# Side-chain swaps in a nanobody against a Pseudomonas DUF2251 protein

The target was a DUF2251 domain-containing protein from Pseudomonas, or possibly one domain of it.

Target sequence: MPIYLAAESELTVGQALVLEAPAEEGSFIVVFEDDGDTGYFYALDTAAEDNPIHDALHIYNAADVTDGHKPSMVKIGWAVDHRKAVLLINDFPHAVFDFDAKQGYCRSGFPPQIGKGWSEGGHQWDDAALNLFA

The site spanned several strands and neighboring loops, where hydrophobic and aromatic side chains lay among acidic ones. The binder was a nanobody of 118 residues, with three binding loops, CDR1 to CDR3, on a supporting framework.

Starting design: QVQLVESGGGLVQPGGSLRLSCVDSRSTLSQNVSNWYRQAPGKERELVAALIGRVFTFYADSVKGRFTISRDNAKNTVYLQMRDLKPEDTAVYYCNLIDRDDLDEGPWGQGTQVTVSS

Computed backbone of the complex, before any changes:
């Protein structure tokens, strides 16, 4: 499925950054956040009556990143169906949300368990997730 | 065990301001998703504001520009600053604090009543 670039920013690991990427249609938003200590990728639904956050994926601990002082480029892409999103850092895929399957994938696989309804088998990376964008 | 205490509600005239507070009695703010909801009589509970992580905020359209969510980690307190209050803001307000790594809904507190009436 074709993808479009929804957001991009320069990233220096451990410097605060919020990069939002609402889908162009529907109520889904994905957000990358570096809060100074961690990098996280979130799946949100603005139509949710209770908790807007569906899933949260650990991307990195800032203290563990080598060469983090060097600027990187973070990008968020959406599939043209507005139901699959990918996080790229220096054009390498670090995380995927599939809103149809209610499943998140990240390289660390953390957290291993999540709340009800999303990612029931965990967040373990699977290269097959990239086929969503083929 | 989580015990949430909302406070700061009251009776206020239209155009007035209130600041709501939410304290987790366990004093451990590992929860990184902070939400404020409200429920008016006979209506469904609705999300009013969210603070996700330390920097991302979301607001319902009906309160955008008038309400501000914030967090003071030193006091283990989440705030909702409400300005330019309108009669349609009358509701019981609830906070909810969630760990981003678990996303399990915690228990709800009793809420704090906000009444906007001339």
């Amino acid at each position: 499925m074709p993808i479009y670039l929804a957001a991009e920013s320069e990233l220096t690991v451990g410097q605060a950054l919020v990069l939002e990427a609402p889908a162009e249609e529907g109520s889904f938003i994905v957000v990358f956040e570096d809060d100074g200590d961690t990098g996280y990728f979130y799946a949100l639904d603005t139509a949710a009556e209770d908790n807007p956050i569906h899933d949260a994926l650990h991307i990195y601990n800032a203290a563990d990143v080598t060469d983090g002082h060097k600027p990187s480029m973070v990008k968020i892409g959406w599939a043209v169906d507005h139901r699959k999103a990918v996080l790229l850092i220096n054009d390498f895929p670090h995380a995927v949300f599939d809103f149809d399957a209610k499943q998140g994938y990240c390289r660390s696989g953390f957290p291993p368990q999540i709340g009800k309804g999303w990612s029931e088998g965990g967040h373990q990376w699977d290269d097959a997730a990239l086929n969503l964008f083929a | 065990q989580v015990q949430l205490v909302e406070s700061g509600g009251g009776l206020v005239q239209p155009g007035g301001s209130l600041r709501l507070s939410c304290v987790d009695s366990r004093s451990t703010l590992s929860q990184n998703v902070s939400n404020w909801y409200r429920q008016a009589p006979g209506k469904e509970r609705e999300l009013v504001a969210a603070l996700i992580g330390r920097v991302f905020t979301f607001y319902a359209d009906s309160v955008k520009g008038r309400f501000t969510i914030s967090r003071d980690n030193a006091k283990n307190t989440v705030y909702l600053q409400m300005r330019d209050l309108k009669p349609e803001d009358t509701a019981v307000y609830y906070c909810n604090l969630i760990d981003r790594d678990d996303l399990d809904e915690g228990p709800w507190g009793q809420g704090t009543q906000v009444t906007v009436s001339s």

Residues are numbered sequentially along each chain, not by an antibody scheme. At the start, the binder's CDR2 lay against strand residues including the target's Val18, Glu33 and Leu44. CDR3 reached the target's Tyr40, Tyr42 and Phe110, while framework residues met the target loop around Pro52.

All structures and binding outcomes here came from computed models of the complex, not from measurements. Each step changed the best design so far and was compared with it.

## Step 1: Phe58Tyr

The framework swap Phe58Tyr left predicted binding about the same. Phenylalanine had rested against the target's Thr46, whereas tyrosine only grazed Thr46 and Pro52. Its added hydroxyl found no hydrogen-bond partner on the target, and the swap was not kept.

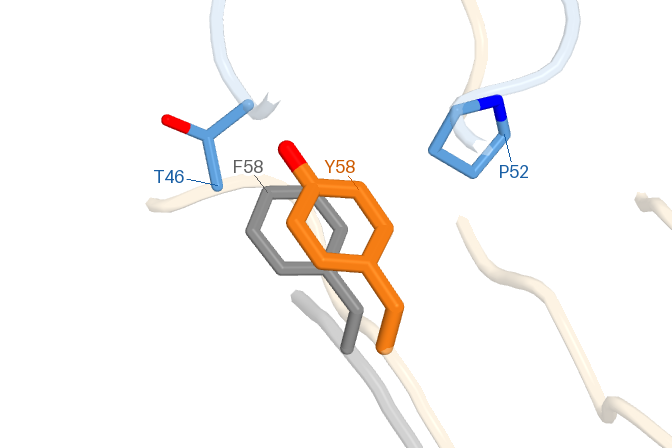
Phe58Tyr beside target Thr46 and Pro52, with the old side chain in gray, the new one in orange and target residues in blue. These views use one predicted model apiece and draw its polar contacts as dashes; a bond that most other predictions lack is treated as absent in the text.

## Step 2: Asp101Gly/Asp102Met

With Asp101Gly/Asp102Met in CDR3, the nanobody was predicted to bind far worse. Asp101 had hydrogen-bonded to the target's Tyr40 and leaned on Phe110 and Pro111, while Asp102 hardly met the target. The variant could not be placed reliably. Losing the Asp101 side chain or loosening the loop with glycine may have hurt, but neither swap was tested alone.

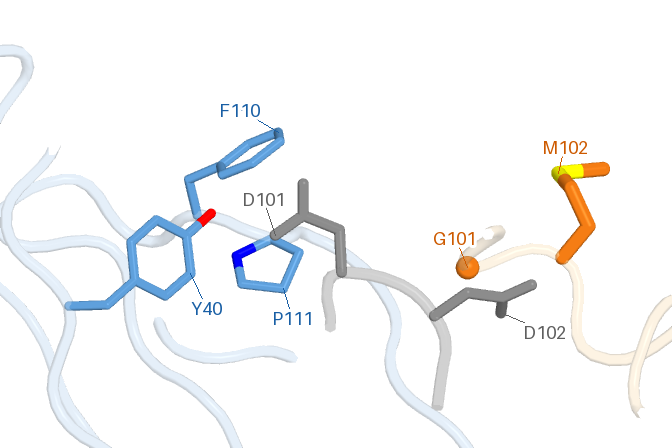
Asp101Gly/Asp102Met laid onto the earlier design's pose, near target Tyr40, Phe110 and Pro111.

## Step 3: Arg54His

Arg54His, in CDR2, was computed to be roughly neutral. Histidine kept the backbone hydrogen bond to the target's Glu33 and the contact with Asp35, but gave up arginine's salt bridges to Asp35 and Asp37. Elsewhere, a close approach of like charges, binder Glu105 and target Asp50, disappeared. Arg54 stayed.

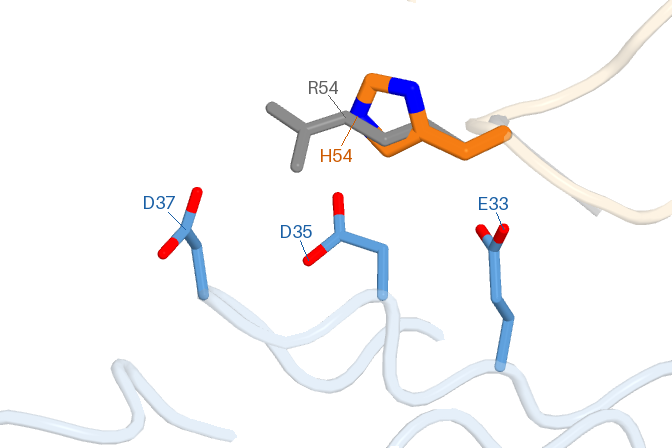
Arg54His with target Glu33, Asp35 and Asp37.

## Step 4: Arg54Tyr

Arg54Tyr made no appreciable difference to predicted binding and was set aside. Again the salt bridges went, while the backbone bond to target Glu33 and the packing against Asp35 survived. The binder's Tyr37 also lost its hydrogen bond to the backbone of target Asn51. Both replacements suggested that these salt bridges contributed little, as is common where water competes for charged groups.

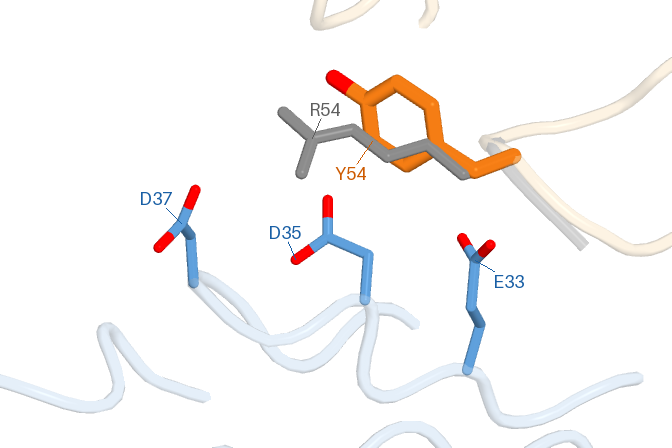
Arg54Tyr near target Glu33, Asp35 and Asp37.

## Step 5: Leu103Tyr

The CDR3 swap Leu103Tyr made the design far less likely to bind, by the model. Leucine had nestled against the target's Ile53, Asp55 and Ile114. The tyrosine variant had no dependable placement, so its contacts could not explain the loss. One possibility was that a polar hydroxyl fitted poorly in this partly hydrophobic spot.

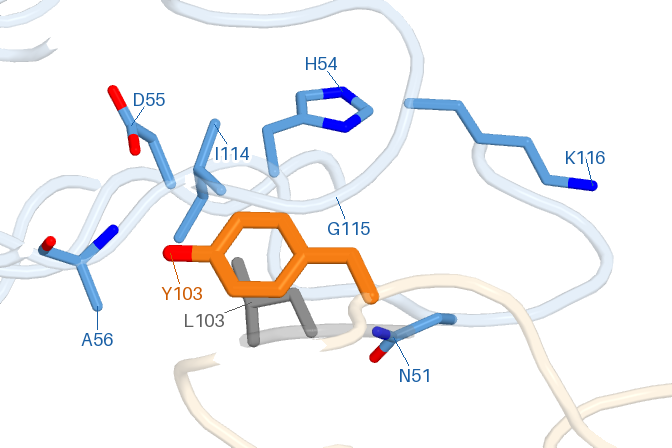
Leu103Tyr overlaid on the earlier design's pose, with target residues including His54, Asp55 and Ile114.

## Step 6: Asp102Tyr

The Asp102Tyr variant was predicted to bind about as well as the starting design. Aspartate had skimmed the target's Ile114 and Gly115, and tyrosine merely brushed Ile114. A large ring gained no real packing at this apparently peripheral CDR3 position, and Asp102 remained.

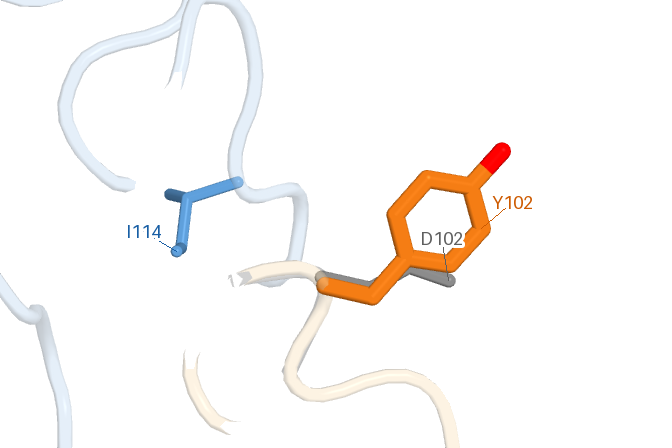
Asp102Tyr next to target Ile114.

## Step 7: Arg100Leu

Arg100Leu, in CDR3, was computed to be unfavorable. Arginine had formed a salt bridge with the target's Asp35, hydrogen-bonded to Thr38 and Tyr42, and lain against Tyr40 and Tyr42. With leucine, the binder's position became uncertain. Leucine offers hydrophobic surface but has neither arginine's reach nor its polar tip, which probably mattered here.

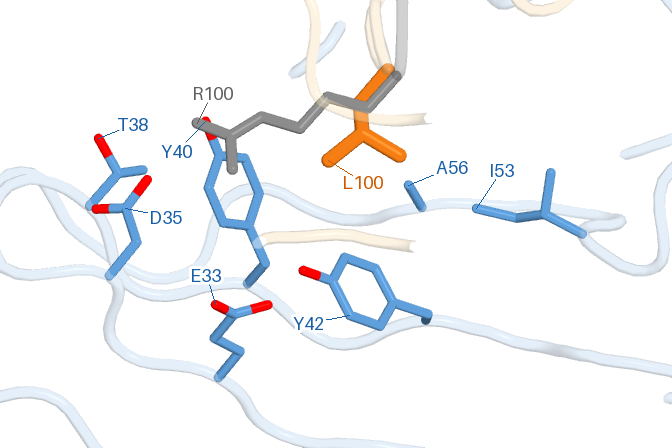
Arg100Leu among target residues including Asp35, Thr38, Tyr40 and Tyr42.

## Step 8: Arg100Ser

With Arg100Ser, the design was predicted to bind far more weakly. No trustworthy arrangement of the complex emerged. Serine can form hydrogen bonds, but it was presumably too short to replace arginine against the target's Thr38, Tyr40 and Tyr42. The starting design was still the best so far.

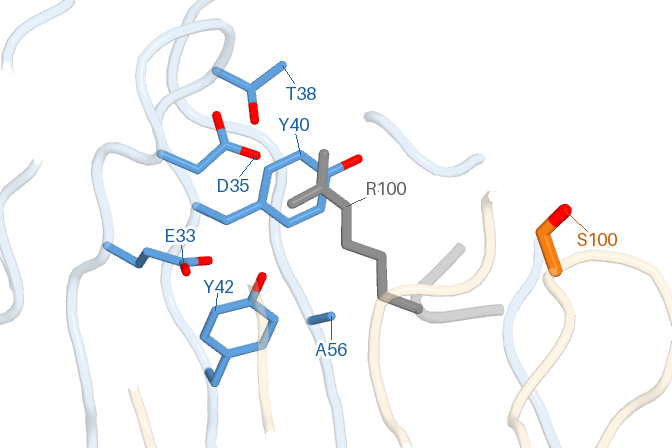
Arg100Ser laid onto the earlier design's pose, near target Asp35, Thr38, Tyr40 and Tyr42.

## Step 9: Phe58Leu/Asp104Glu

The Phe58Leu/Asp104Glu variant was predicted to bind better and became the best design so far. In the framework, Leu58 traded phenylalanine's packing against target Thr46 for glancing contact with Leu44 and Pro52. In CDR3, Asp104 had lacked a steady partner, and the longer glutamate just reached the target's Lys116. These faint contacts did not explain the gain, and neither swap could be credited alone. Both were carried forward.

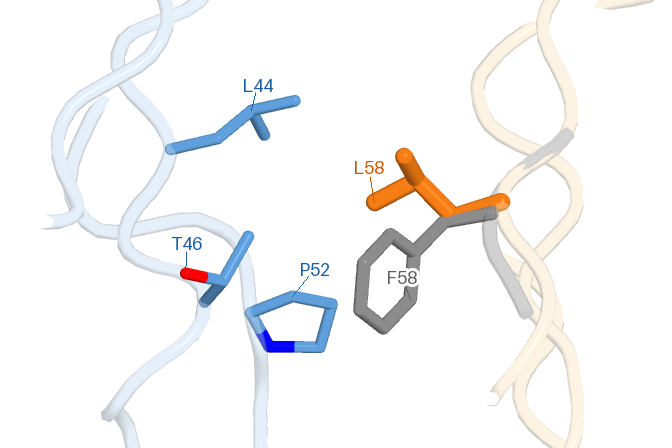
Phe58Leu with target Leu44, Thr46 and Pro52.

## Step 10: Asp101Ala

Asp101Ala made binding less likely, by the model. Alanine lost the hydrogen bond to the target's Tyr40 and the packing against Phe110, leaving only light contact with Pro111 and Ile114. Unlike step 2, this isolated position 101 and suggested that its carboxylate did useful work.

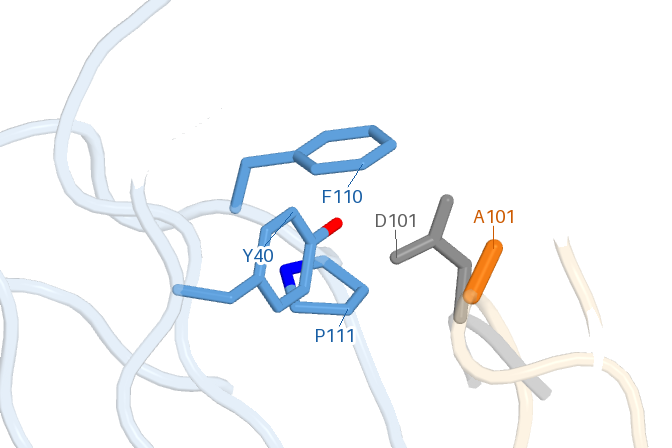
Asp101Ala beside target Tyr40, Phe110 and Pro111.

## Step 11: Gly53Leu/Glu104Asp

Together, Gly53Leu/Glu104Asp were computed to be strongly unfavorable. Gly53 in CDR2 had sat just within reach of the target's Glu33 and Tyr42, as Glu104 had of Lys116. The variant's binding geometry was unresolved. Leucine may have crowded the interface or strained a backbone shape suited to glycine, but the reversal at position 104 could also have contributed.

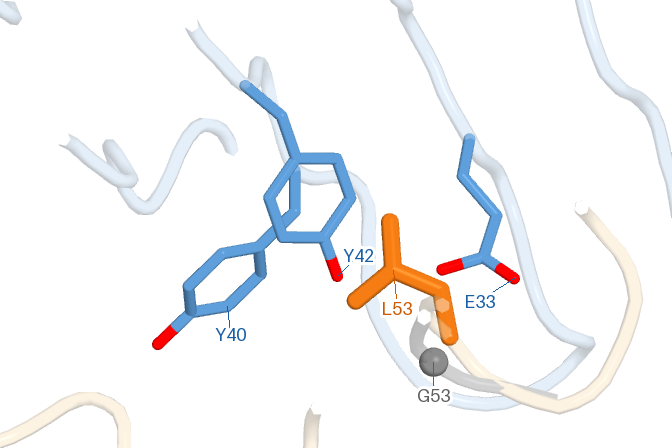
Gly53Leu superimposed on the earlier design's pose, with target Glu33, Tyr40 and Tyr42.

## Step 12: Phe56Tyr

With Phe56Tyr in CDR2, the nanobody was predicted to bind far more tightly. Phenylalanine had lain across the target's Val18, Glu20, Val31 and Leu44. Tyrosine kept all but the Val18 contact and added a hydrogen bond to Glu20. The same swap had achieved nothing at position 58; the likely difference was that here a carboxylate could accept the hydroxyl's hydrogen. Tyr56 was carried forward.

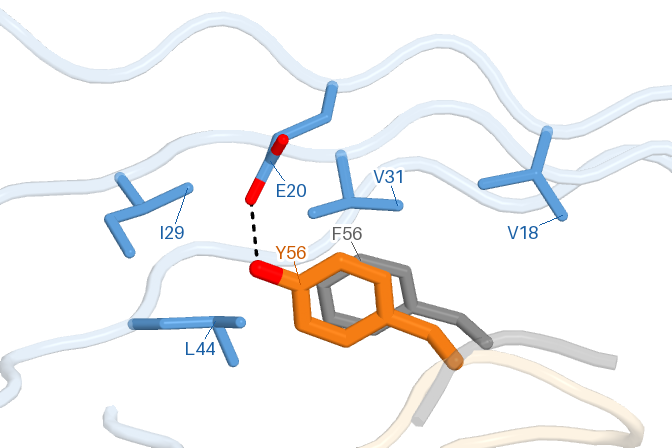
Phe56Tyr against target Val18, Glu20, Ile29, Val31 and Leu44.

## Step 13: Tyr56Arg/Asp101Glu

Predicted binding was far worse after Tyr56Arg/Asp101Glu. Arg56 formed a salt bridge with the target's Glu20 but lost Val31 and Leu44. Glu101 still met the target's Phe110, without the Tyr40 hydrogen bond or Pro111 packing.

Elsewhere, binder Arg54 lost its salt bridge to target Asp37, binder Val55 lost its backbone bond to target Glu33, and binder Glu105 drew near the like-charged target Asp50. The new salt bridge apparently could not offset all this, though each swap's share was unknown.

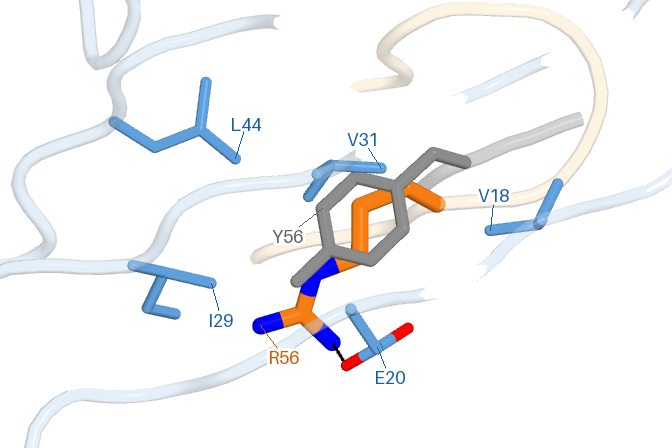
Tyr56Arg with target residues including Glu20, Val31 and Leu44.

## Step 14: Leu103Phe

Leu103Phe left the design about as likely to bind, by the model, and was not adopted. Leucine had contacted the target's Ile53 and Asp55; phenylalanine added His54, Ile114 and Lys116 without evident benefit. Because this ring was tolerated, the hydroxyl seemed a likelier culprit than bulk in step 5, although the surrounding design had since changed.

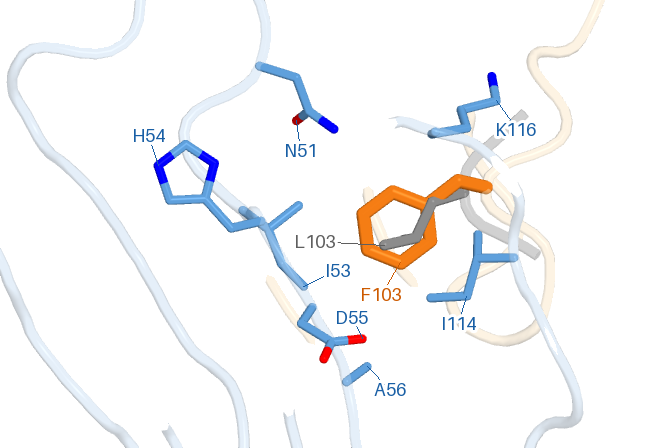
Leu103Phe near target Ile53, His54, Asp55, Ile114 and Lys116.

## Step 15: Arg100Ser

Arg100Ser, now on the updated design, was again computed to be highly unfavorable. Arginine's hydrogen bonds to target Thr38 and Tyr42 vanished along with its aromatic packing, and serine only grazed Ala56 and Ile114. The binder's Asp101 lost its hold on target Tyr40 and Phe110, and binder Glu105 approached the like charge of target Asp50. Arg100 thus seemed to help position its neighbor as well.

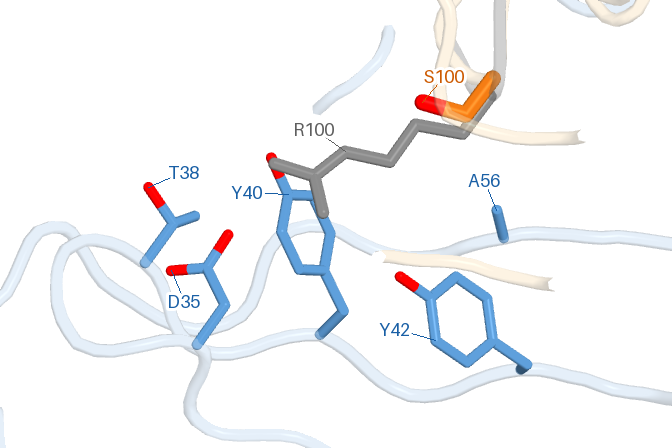
Arg100Ser with target Asp35, Thr38, Tyr40, Tyr42 and Ala56.

## Step 16: Tyr56Asn/Arg100Ser

The Tyr56Asn/Arg100Ser variant was predicted to bind much more weakly. It removed both the ring covering target Val31 and Leu44 and the arginine bonded to Thr38 and Tyr42, and the model settled on no clear placement. Since Arg100Ser alone had been so damaging, this revealed little about asparagine at position 56.

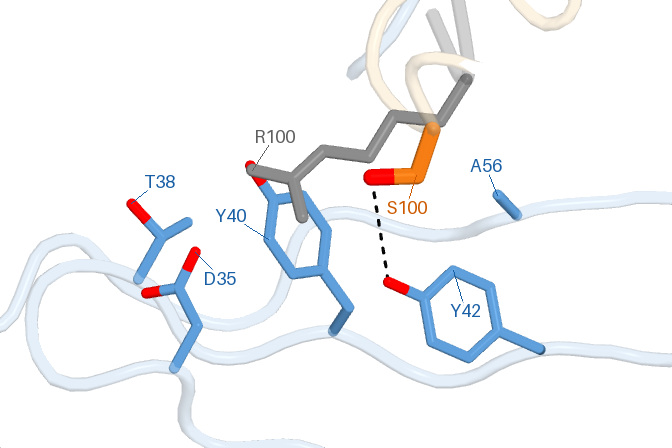
The Arg100Ser swap of this pair, near target Asp35, Thr38, Tyr40 and Tyr42.

## Step 17: Val55Leu

Val55Leu, in CDR2, was computed to be favorable and was kept. Valine had rested on the target's Val18 and made a backbone hydrogen bond to Glu33. Leucine preserved both and extended its packing to Ala16, Glu33 and Asp35.

Other binder residues gained too: Tyr56 met target Val18, Leu58 met target Thr46, and Arg100 formed a salt bridge with target Glu33. The longer side chain may have helped seat the whole interface.

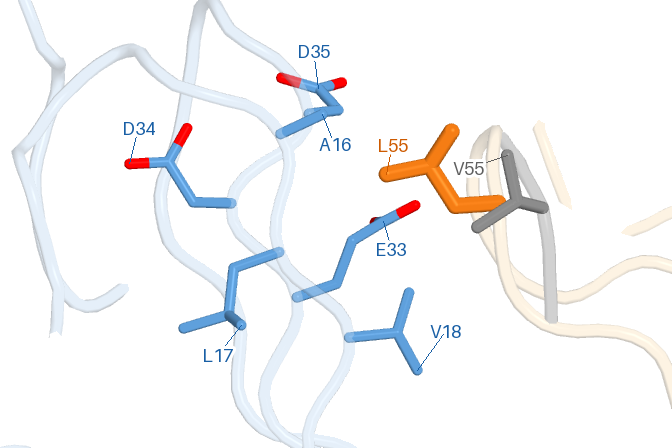
Val55Leu among target residues including Ala16, Val18, Glu33 and Asp35.

## The resulting design

The best design overall carried Val55Leu/Phe56Tyr/Phe58Leu/Asp104Glu. It was predicted to bind far better than the start, and its interface was modelled with confidence.

Final design: QVQLVESGGGLVQPGGSLRLSCVDSRSTLSQNVSNWYRQAPGKERELVAALIGRLYTLYADSVKGRFTISRDNAKNTVYLQMRDLKPEDTAVYYCNLIDRDDLEEGPWGQGTQVTVSS

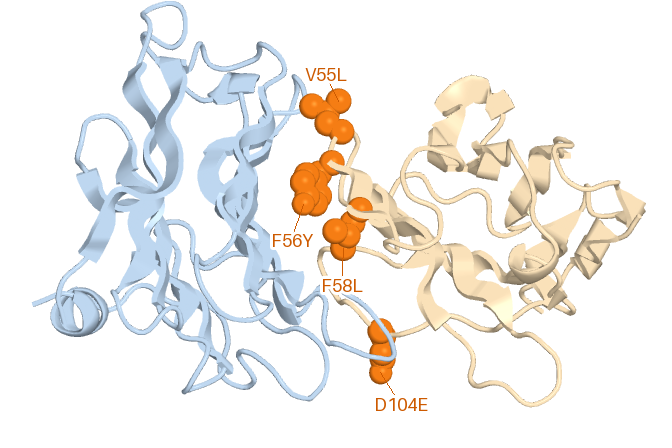
The whole final complex, with the target pale blue, the binder pale orange and side chains that differ from the start as orange spheres.

## What this target wants from a binder

The predictions favored a CDR2 that covered the target's strands and hydrogen-bonded to their acidic residues. Tyrosine suited binder position 56, with its ring on target Val31 and Leu44 and a hydrogen bond to Glu20. Leucine at 55 widened the packing while keeping the backbone bond to target Glu33. In CDR3, the predictions favored arginine at 100, reaching target Thr38 and Tyr42, and aspartate at 101, bonded to target Tyr40. Leucine or phenylalanine served at 103.

Binder Leu58 and Glu104 were favored as a pair, while positions 54 and 102 tolerated the single swaps tried. The binder's Val33, Asn35, Tyr37, Leu47 and Ile52 also contacted the target but were never varied.

By the model, the changes to avoid were shortening Arg100, trimming Asp101 to alanine and placing tyrosine at 103. Bulk at Gly53 and loss of the ring at 56 were also suspect, though seen only in paired swaps.